# Shaping a nanobody against a Buttiauxella DUF5405 protein

The target, a DUF5405 domain-containing protein from Buttiauxella (possibly one domain of it): MSNRRIIVKNWYAVSKLNGSFVLADVKHDKDTGAVSYPTVAIYSSELKLISDLINLMVKRAIFLKRVNNANELLKEINHCGELCQTAMNKINNIEG

The starting nanobody: EVQLVESGGGLVQAGGSLRLSCVASGITFDFEVAAWYRQPPGNERDWVATILGDDTHYADSVKGRFTVSRDNAKNTLYLQMNSLEPEDTATYYCWDDAFDIWGQGTLVTVSS

Backbone model:
Amino acid sequence: MSNRRIIVKNWYAVSKLNGSFVLADVKHDKDTGAVSYPTVAIYSSELKLISDLINLMVKRAIFLKRVNNANELLKEINHCGELCQTAMNKINNIEG
Amino acid sequence: EVQLVESGGGLVQAGGSLRLSCVASGITFDFEVAAWYRQPPGNERDWVATILGDDTHYADSVKGRFTVSRDNAKNTLYLQMNSLEPEDTATYYCWDDAFDIWGQGTLVTVSS
Repeated sequence: MSNRRIIVKNWYAVSKLNGSFVLADVKHDKDTGAVSYPTVAIYSSELKLISDLINLMVKRAIFLKRVNNANELLKEINHCGELCQTAMNKINNIEG
Repeated sequence: EVQLVESGGGLVQAGGSLRLSCVASGITFDFEVAAWYRQPPGNERDWVATILGDDTHYADSVKGRFTVSRDNAKNTLYLQMNSLEPEDTATYYCWDDAFDIWGQGTLVTVSS
């Protein structure tokens, strides 16, 4: 079985390891092309991963000024939720 | 068992275009994180382009001329090379992160 990582919002990678869920940053070296995945957190439940990941993605979008008002915020939350659902479906389909 | 096979290389005149393909075999996968590298004759392997989820990244020497893309339905990674220069002459390799595997390479020769 591969150690497949699912890239979410191009900032984070999620994977499943021994029944746990791993959240990692994505780092890409512009000079060498090297990619690395420093671990952010490990979760025993899918719900805890999804909750934290949505929160992280939304906070980063606000910090980067990609979200500037309440209407954009609501759309971003819904989009992040869809991305997380897609990522979990991909992870769970690898198992089954 | 999982293998990457590059194709589309050849001889082209400066200013020309080529599209390289990298086909995965053995299982279905989607090139979620993948890259192109090249090795000019007698030189070290250099990074060319990376696809990383929905983002793409390029070495400065190819930015604006090369485009990396994927077609998951065909298990294929592409490198579109436009405005080719003699300095682009190299063997081009694809790499996949999930399996940490490389293709055999395809030779591109750009004549002046």

The site combines target strand residues I7, H28 and G33 to V35 with loop residues R4, R5, N10, V26, K30 to T32 and Y37. Initially, the binder's CDR1 loop meets R4 and I7, CDR2 covers the patch around V26 and H28, and CDR3 reaches R5 and Y37. Numbering runs sequentially along each chain, without an antibody scheme.

All structures and binding effects described here come from computation, not measurement. Each step makes replacements in the binder and is compared with the running best.

## CDR2 and its flanking loops

Step 1. What does D30S/H57G, in CDR1 and CDR2, do to the starting design?

Prediction: The pair is expected to reduce affinity. Binder D30 forms a salt bridge with target R4, and binder H57 rests against target H28. Serine lacks the charge and glycine the ring, so both contacts are probably lost, though the variant cannot be placed reliably.

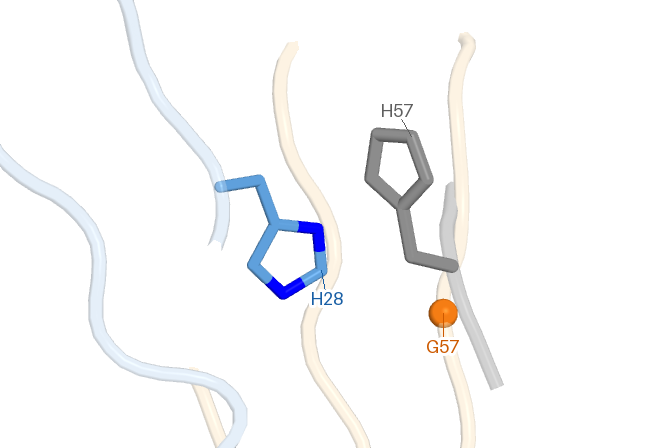
H57G beside target H28, with the old side chain in gray, the new residue in orange and the target in blue. These views use one predicted model apiece and draw its polar contacts as dashes; the text follows the consensus of the predictions, so the two can differ.

Step 2. How does D55R/D97F, in CDR2 and CDR3, fare?

Prediction: It comes out far behind, with no dependable model of the complex. Phenylalanine cannot reproduce binder D97's salt bridge to target R5 or a side-chain hydrogen bond to target Y37. D55R also reverses a charge beside target N10, so either replacement could be responsible.

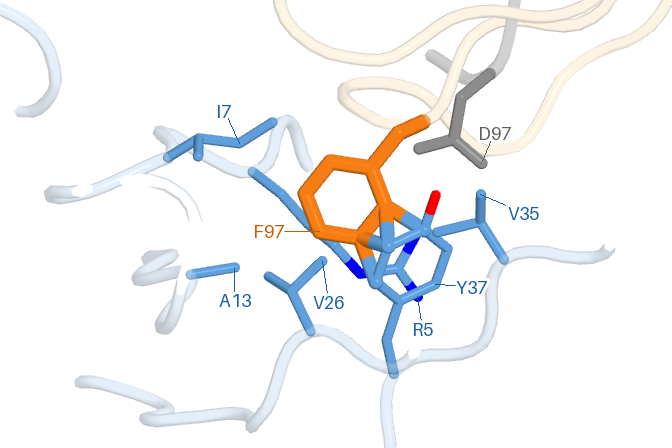
D97F among target R5, I7, V35 and Y37.

Step 3. What if CDR2 alone changes, through L52Y/D54L/D55Q?

Prediction: The set is predicted to be very harmful. Binder L52 nestles among target I7, V26, H28 and V35, while binder D55 and the backbone of D54 meet target N10. Tyrosine may be too large for leucine's place, but the new arrangement is uncertain.

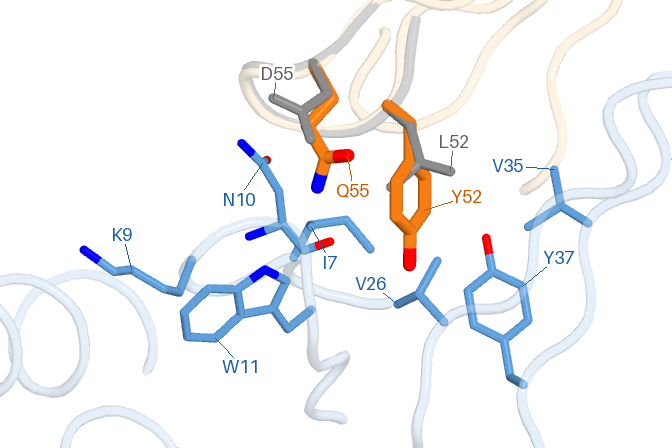
L52Y/D55Q laid onto the earlier design's pose, near target I7, N10, V26 and V35.

Step 4. Where does D97Y/F99V, within CDR3, leave the design?

Prediction: It falls far behind, and its position on the target is unresolved. As in step 2, an aromatic ring displaces the acid that pairs with target R5, suggesting that rings suit position 97 poorly. Shrinking binder F99, which touches target S2, may also contribute.

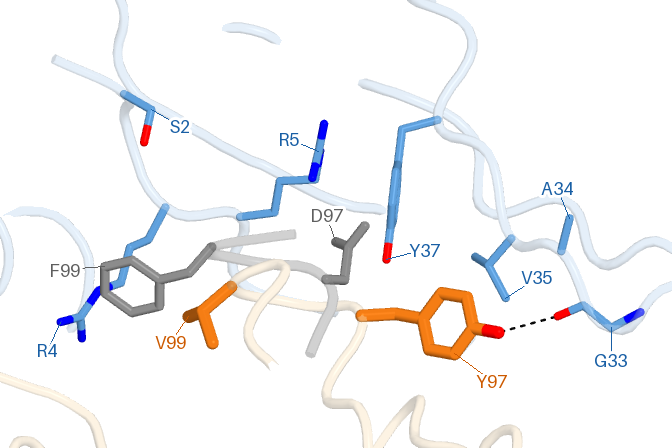
D97Y/F99V with target S2, R4, R5 and Y37.

Step 5. What follows from L52I/F99D, in CDR2 and CDR3?

Prediction: The pair is expected to enhance affinity and becomes the running best. Binder I52 keeps target V26 and H28 but leaves I7 and V35. Binder D99 gives up target S2 without finding a steady partner, and binder E32 loses its hydrogen bond to the target I7 backbone. These contacts do not explain the gain, though extra negative charge may suit the target's arginines.

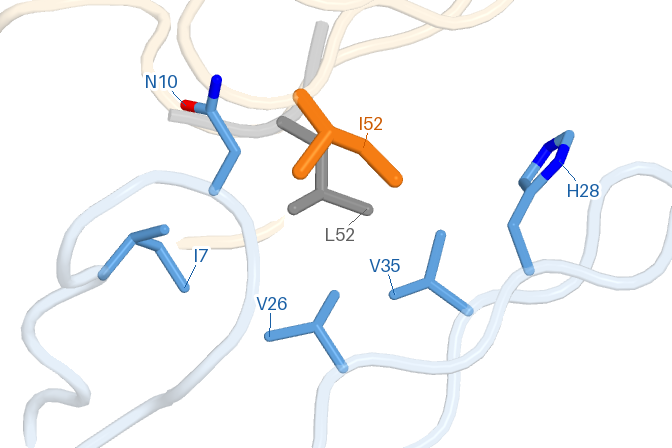
L52I among target I7, V26, H28 and V35.

Step 6. How does CDR2 respond to D55V/H57Y?

Prediction: This variant comes out ahead, and both replacements are carried forward. Binder V55 lies against target N10, as the aspartate does. Binder Y57 keeps the contact with target H28, reaches K30 and hydrogen-bonds to N10. Tyrosine's longer reach plausibly helps, although valine's share cannot be separated.

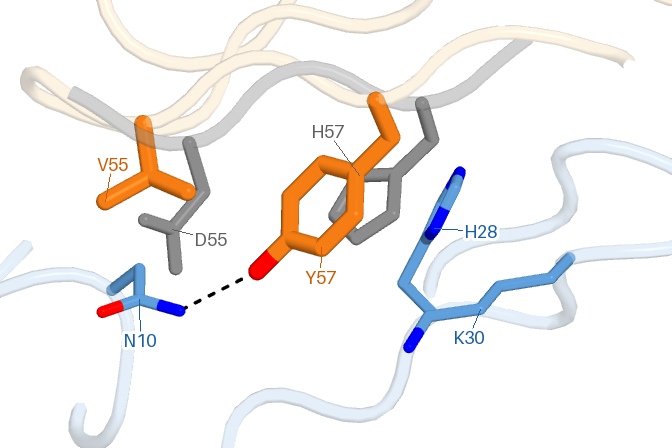
D55V/H57Y beside target N10, H28 and K30.

## CDR3 and the rest of the binding face

Step 7. What happens with G53D/W95Q/D97G, spanning CDR2 and CDR3?

Prediction: The set is predicted to be harmful and is dropped. Binder D53 gains a contact with target N10, but Q95 loses tryptophan's contact with target V35. Binder G97 gives up the salt bridge to target R5 and holds target Y37 through its backbone. New CDR1 contacts with target R4 and I7 apparently do not compensate.

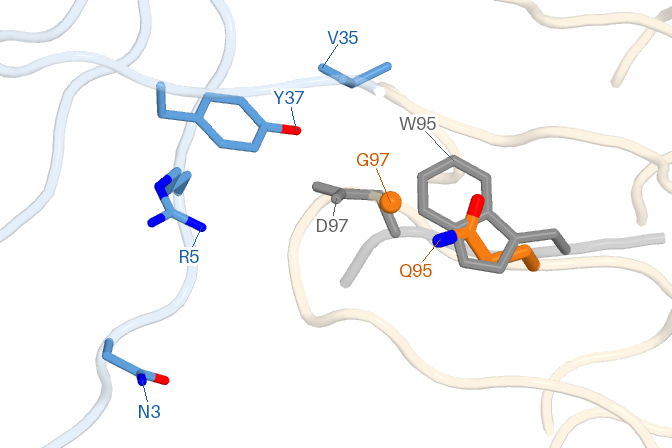
W95Q/D97G near target R5, V35 and Y37.

Step 8. What about F29Y/I52L/Y57H, which alters CDR1 and restores two original CDR2 residues?

Prediction: Affinity is expected to fall. Binder Y29 newly touches target R4 and hydrogen-bonds to N93, and binder E32 gains contacts including a salt bridge to target K90. However, binder positions 52 and 57 both lose target N10, and W95 leaves target V35. Added polar contacts need not make a better design.

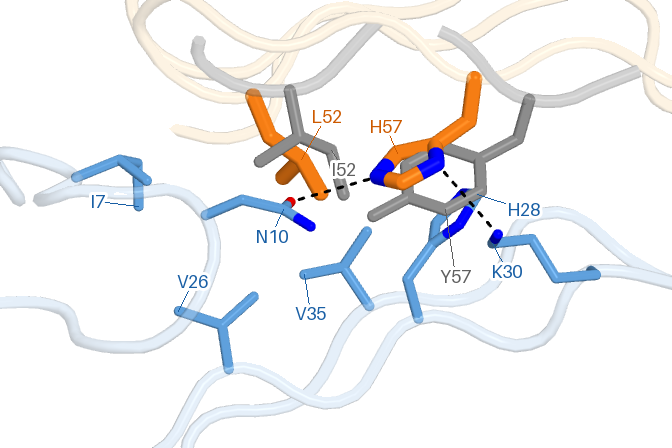
I52L/Y57H with target N10, V26, H28 and K30.

Step 9. How does W95Q/D97G/A98I, all in CDR3, compare?

Prediction: It is predicted to be helpful and becomes the running best. Binder Q95 and G97 shed the same contacts as in step 7, and Y57 again leaves target K30. Where alanine has no steady partner, binder I98 lies against target R4, R5 and I7. Target R4 also gains a salt bridge from binder D96 and contacts from F29 and the D30 backbone.

This variant differs from step 7 only in having A98I and lacking G53D. The reversal may therefore reflect isoleucine covering nonpolar surface, the absence of aspartate at 53, or both.

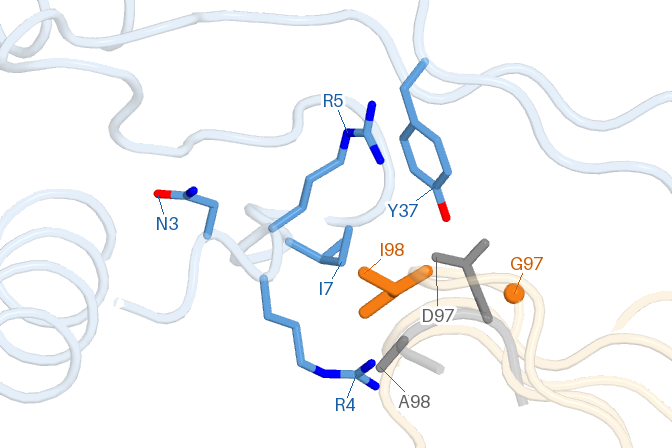
D97G/A98I against target R4, R5, I7 and Y37.

Step 10. What does G97D/I98L do in the same loop?

Prediction: The pair comes out behind. Binder D97 hydrogen-bonds to target Y37 without recovering its bridge to R5, while L98 touches target I7 and Y37 but neither arginine. Target R4 loses its links to binder D96 and the D30 backbone. The value of aspartate at 97 seems to depend on its neighbors.

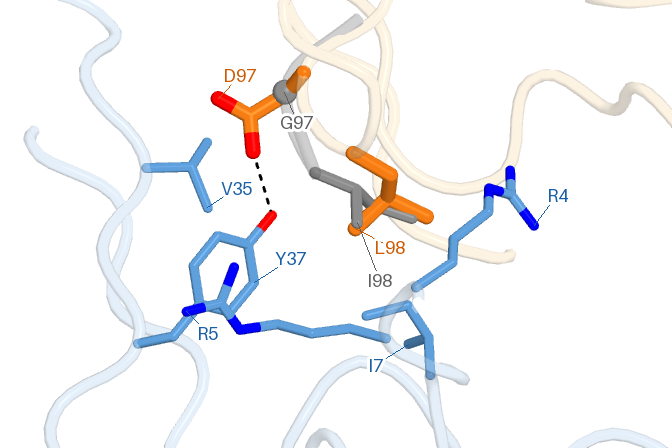
G97D/I98L near target R4, R5, I7 and Y37.

Step 11. What is the effect of Y57K/I98P, in CDR2 and CDR3?

Prediction: A large reduction in affinity is expected, and no trustworthy complex emerges. Lysine removes the ring lying against target H28. Proline constrains the backbone and probably cannot cover target R4, R5 and I7 as isoleucine does.

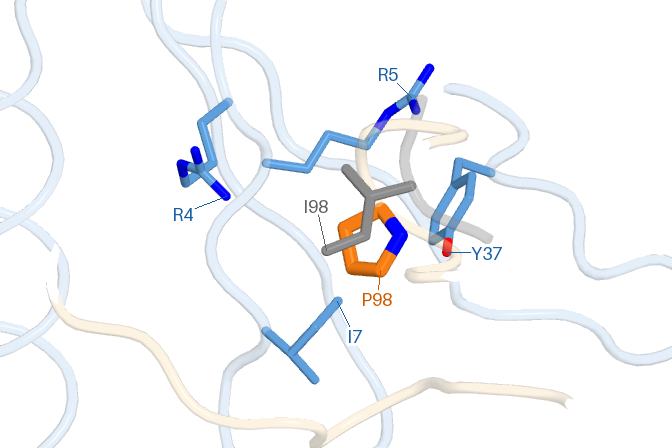
I98P beside target R4, R5, I7 and Y37.

## CDR1 and target R4

Step 12. How does CDR1 take F29Y/E32L?

Prediction: The pair is predicted to be very harmful. Binder Y29 adds a hydrogen bond to its contact with target R4, and L32 still touches target I7. Yet binder D30 loses both its salt bridge and its backbone hydrogen bond to R4. The new hydroxyl may compete for that arginine, or removing E32's charge may unsettle the loop.

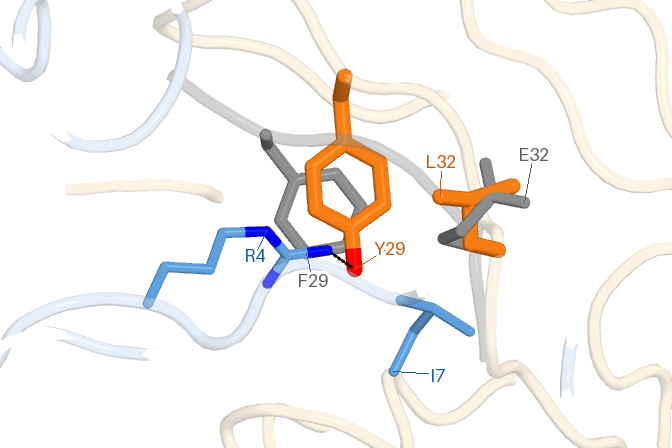
F29Y/E32L with target R4 and I7.

## The target's V26 and H28 patch and its surroundings

Step 13. What comes of I52R/Y57Q in CDR2?

Prediction: It lands far behind, without a reliable placement. Binder I52 sits against target N10, V26 and H28, and Y57 against H28. Arginine would bring a long, charged side chain into a partly nonpolar patch, while glutamine offers no ring.

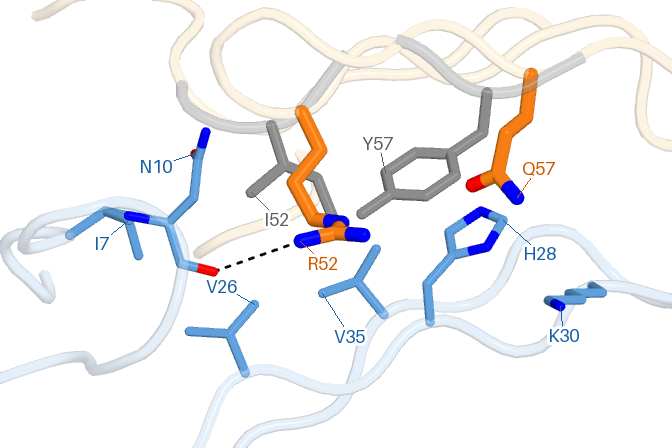
I52R/Y57Q near target N10, V26 and H28.

Step 14. And V33Y/I52W/I98Q, with one replacement in each CDR?

Prediction: The set is expected to reduce affinity sharply. Binder V33 touches target I7 and V35, and large rings at 33 and 52 may crowd this surface. Glutamine at 98 would put a polar group near target I7. The modelled complex is too uncertain to confirm either idea.

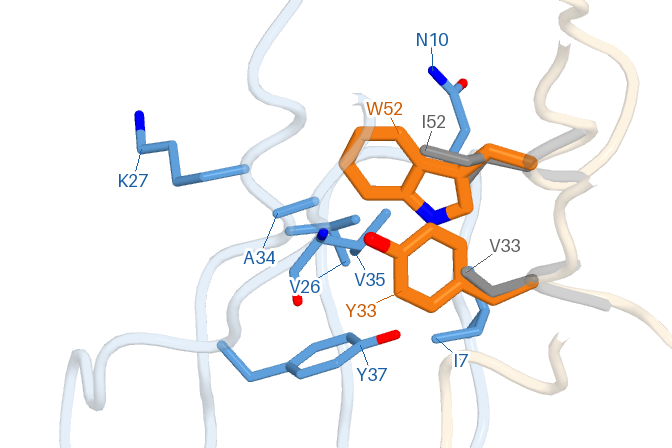
V33Y/I52W laid onto the earlier design's pose, among target I7, N10, V26 and V35.

Step 15. How does Y57F/D96E, in CDR2 and CDR3, turn out?

Prediction: It is predicted to be harmless, coming out about level, and the running best stays. Binder F57 still rests on target H28, and E96 keeps the salt bridge to target R4. A ring and an acid seem sufficient here, with some latitude in their exact form.

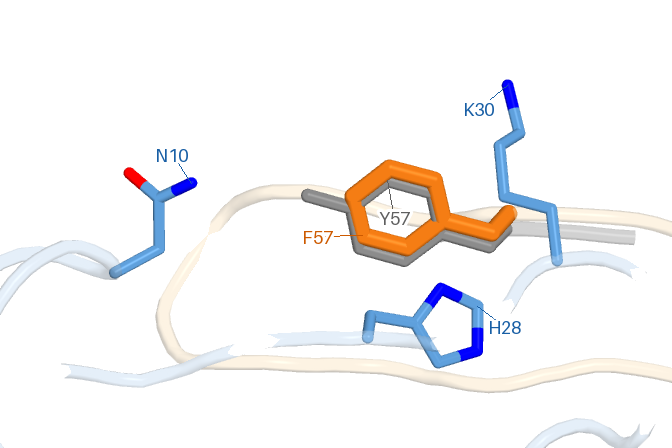
Y57F beside target N10, H28 and K30.

Step 16. What results when I52L/G97D restores original residues in CDR2 and CDR3?

Prediction: The variant comes out far behind. Binder L52 keeps target N10 and V26 but loses H28. Binder D97 meets target V35 and Y37, while binder D30 and D96 both lose their salt bridges to target R4. The echo of step 10 suggests that G97D disturbs the hold on R4, though neither step isolates it.

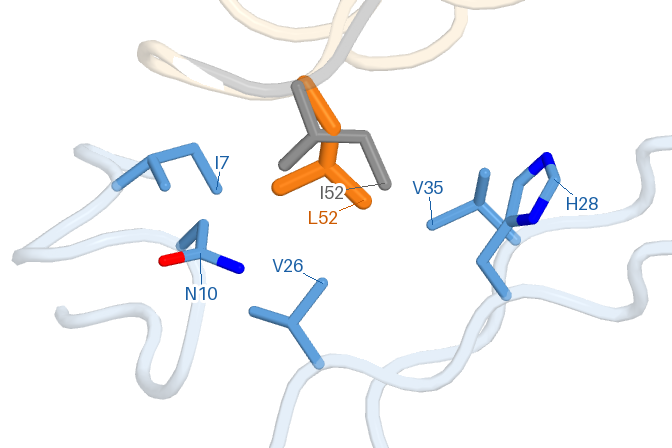
I52L among target N10, V26 and H28.

## The whole interface

The overall best is the design from step 9, which carries L52I/D55V/H57Y/W95Q/D97G/A98I/F99D and comes out far ahead of the start in the prediction, with a confidently modelled interface.

Its sequence: EVQLVESGGGLVQAGGSLRLSCVASGITFDFEVAAWYRQPPGNERDWVATIIGDVTYYADSVKGRFTVSRDNAKNTLYLQMNSLEPEDTATYYCQDGIDDIWGQGTLVTVSS

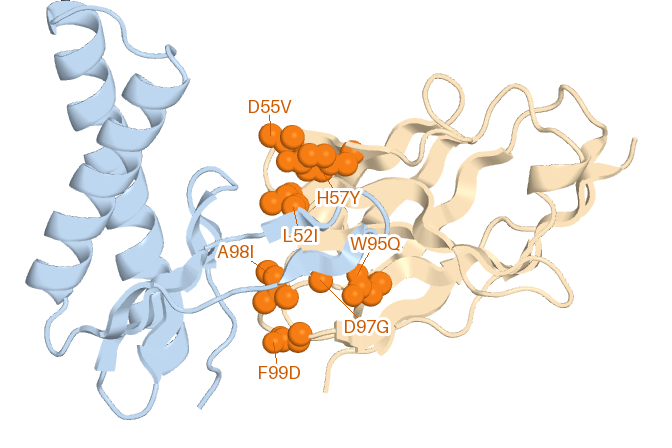
The whole final complex, with the target in pale blue, the binder in pale orange and side chains that differ from the start as orange spheres.

The predictions favor surrounding target R4 with acids: binder D30, D96 and D99 all form salt bridges to it in this design, with F29 alongside. They also favor isoleucine at binder position 98, against target R4, R5 and I7, paired with a glycine at 97 whose backbone bonds to target Y37.

Elsewhere, the favored side chains are mostly compact and nonpolar: binder V33 on target I7 and V35, I52 on target N10, V26 and H28, and V55 on target N10. Target H28 takes a hydrogen bond from binder T50 and a tyrosine or phenylalanine ring at 57. The binder's framework residues Y37 and W47, never varied, meet target T32 and G33.

The predictions disfavor variants with bulky or charged residues at binder position 52, no ring at 57, aromatic residues at 97, aspartate at 97 in the reshaped CDR3, or proline or glutamine at 98. Because replacements always come in groups, each of these preferences is an inference, as is the broader advice to avoid trading the salt bridges to target R4 for a new local contact.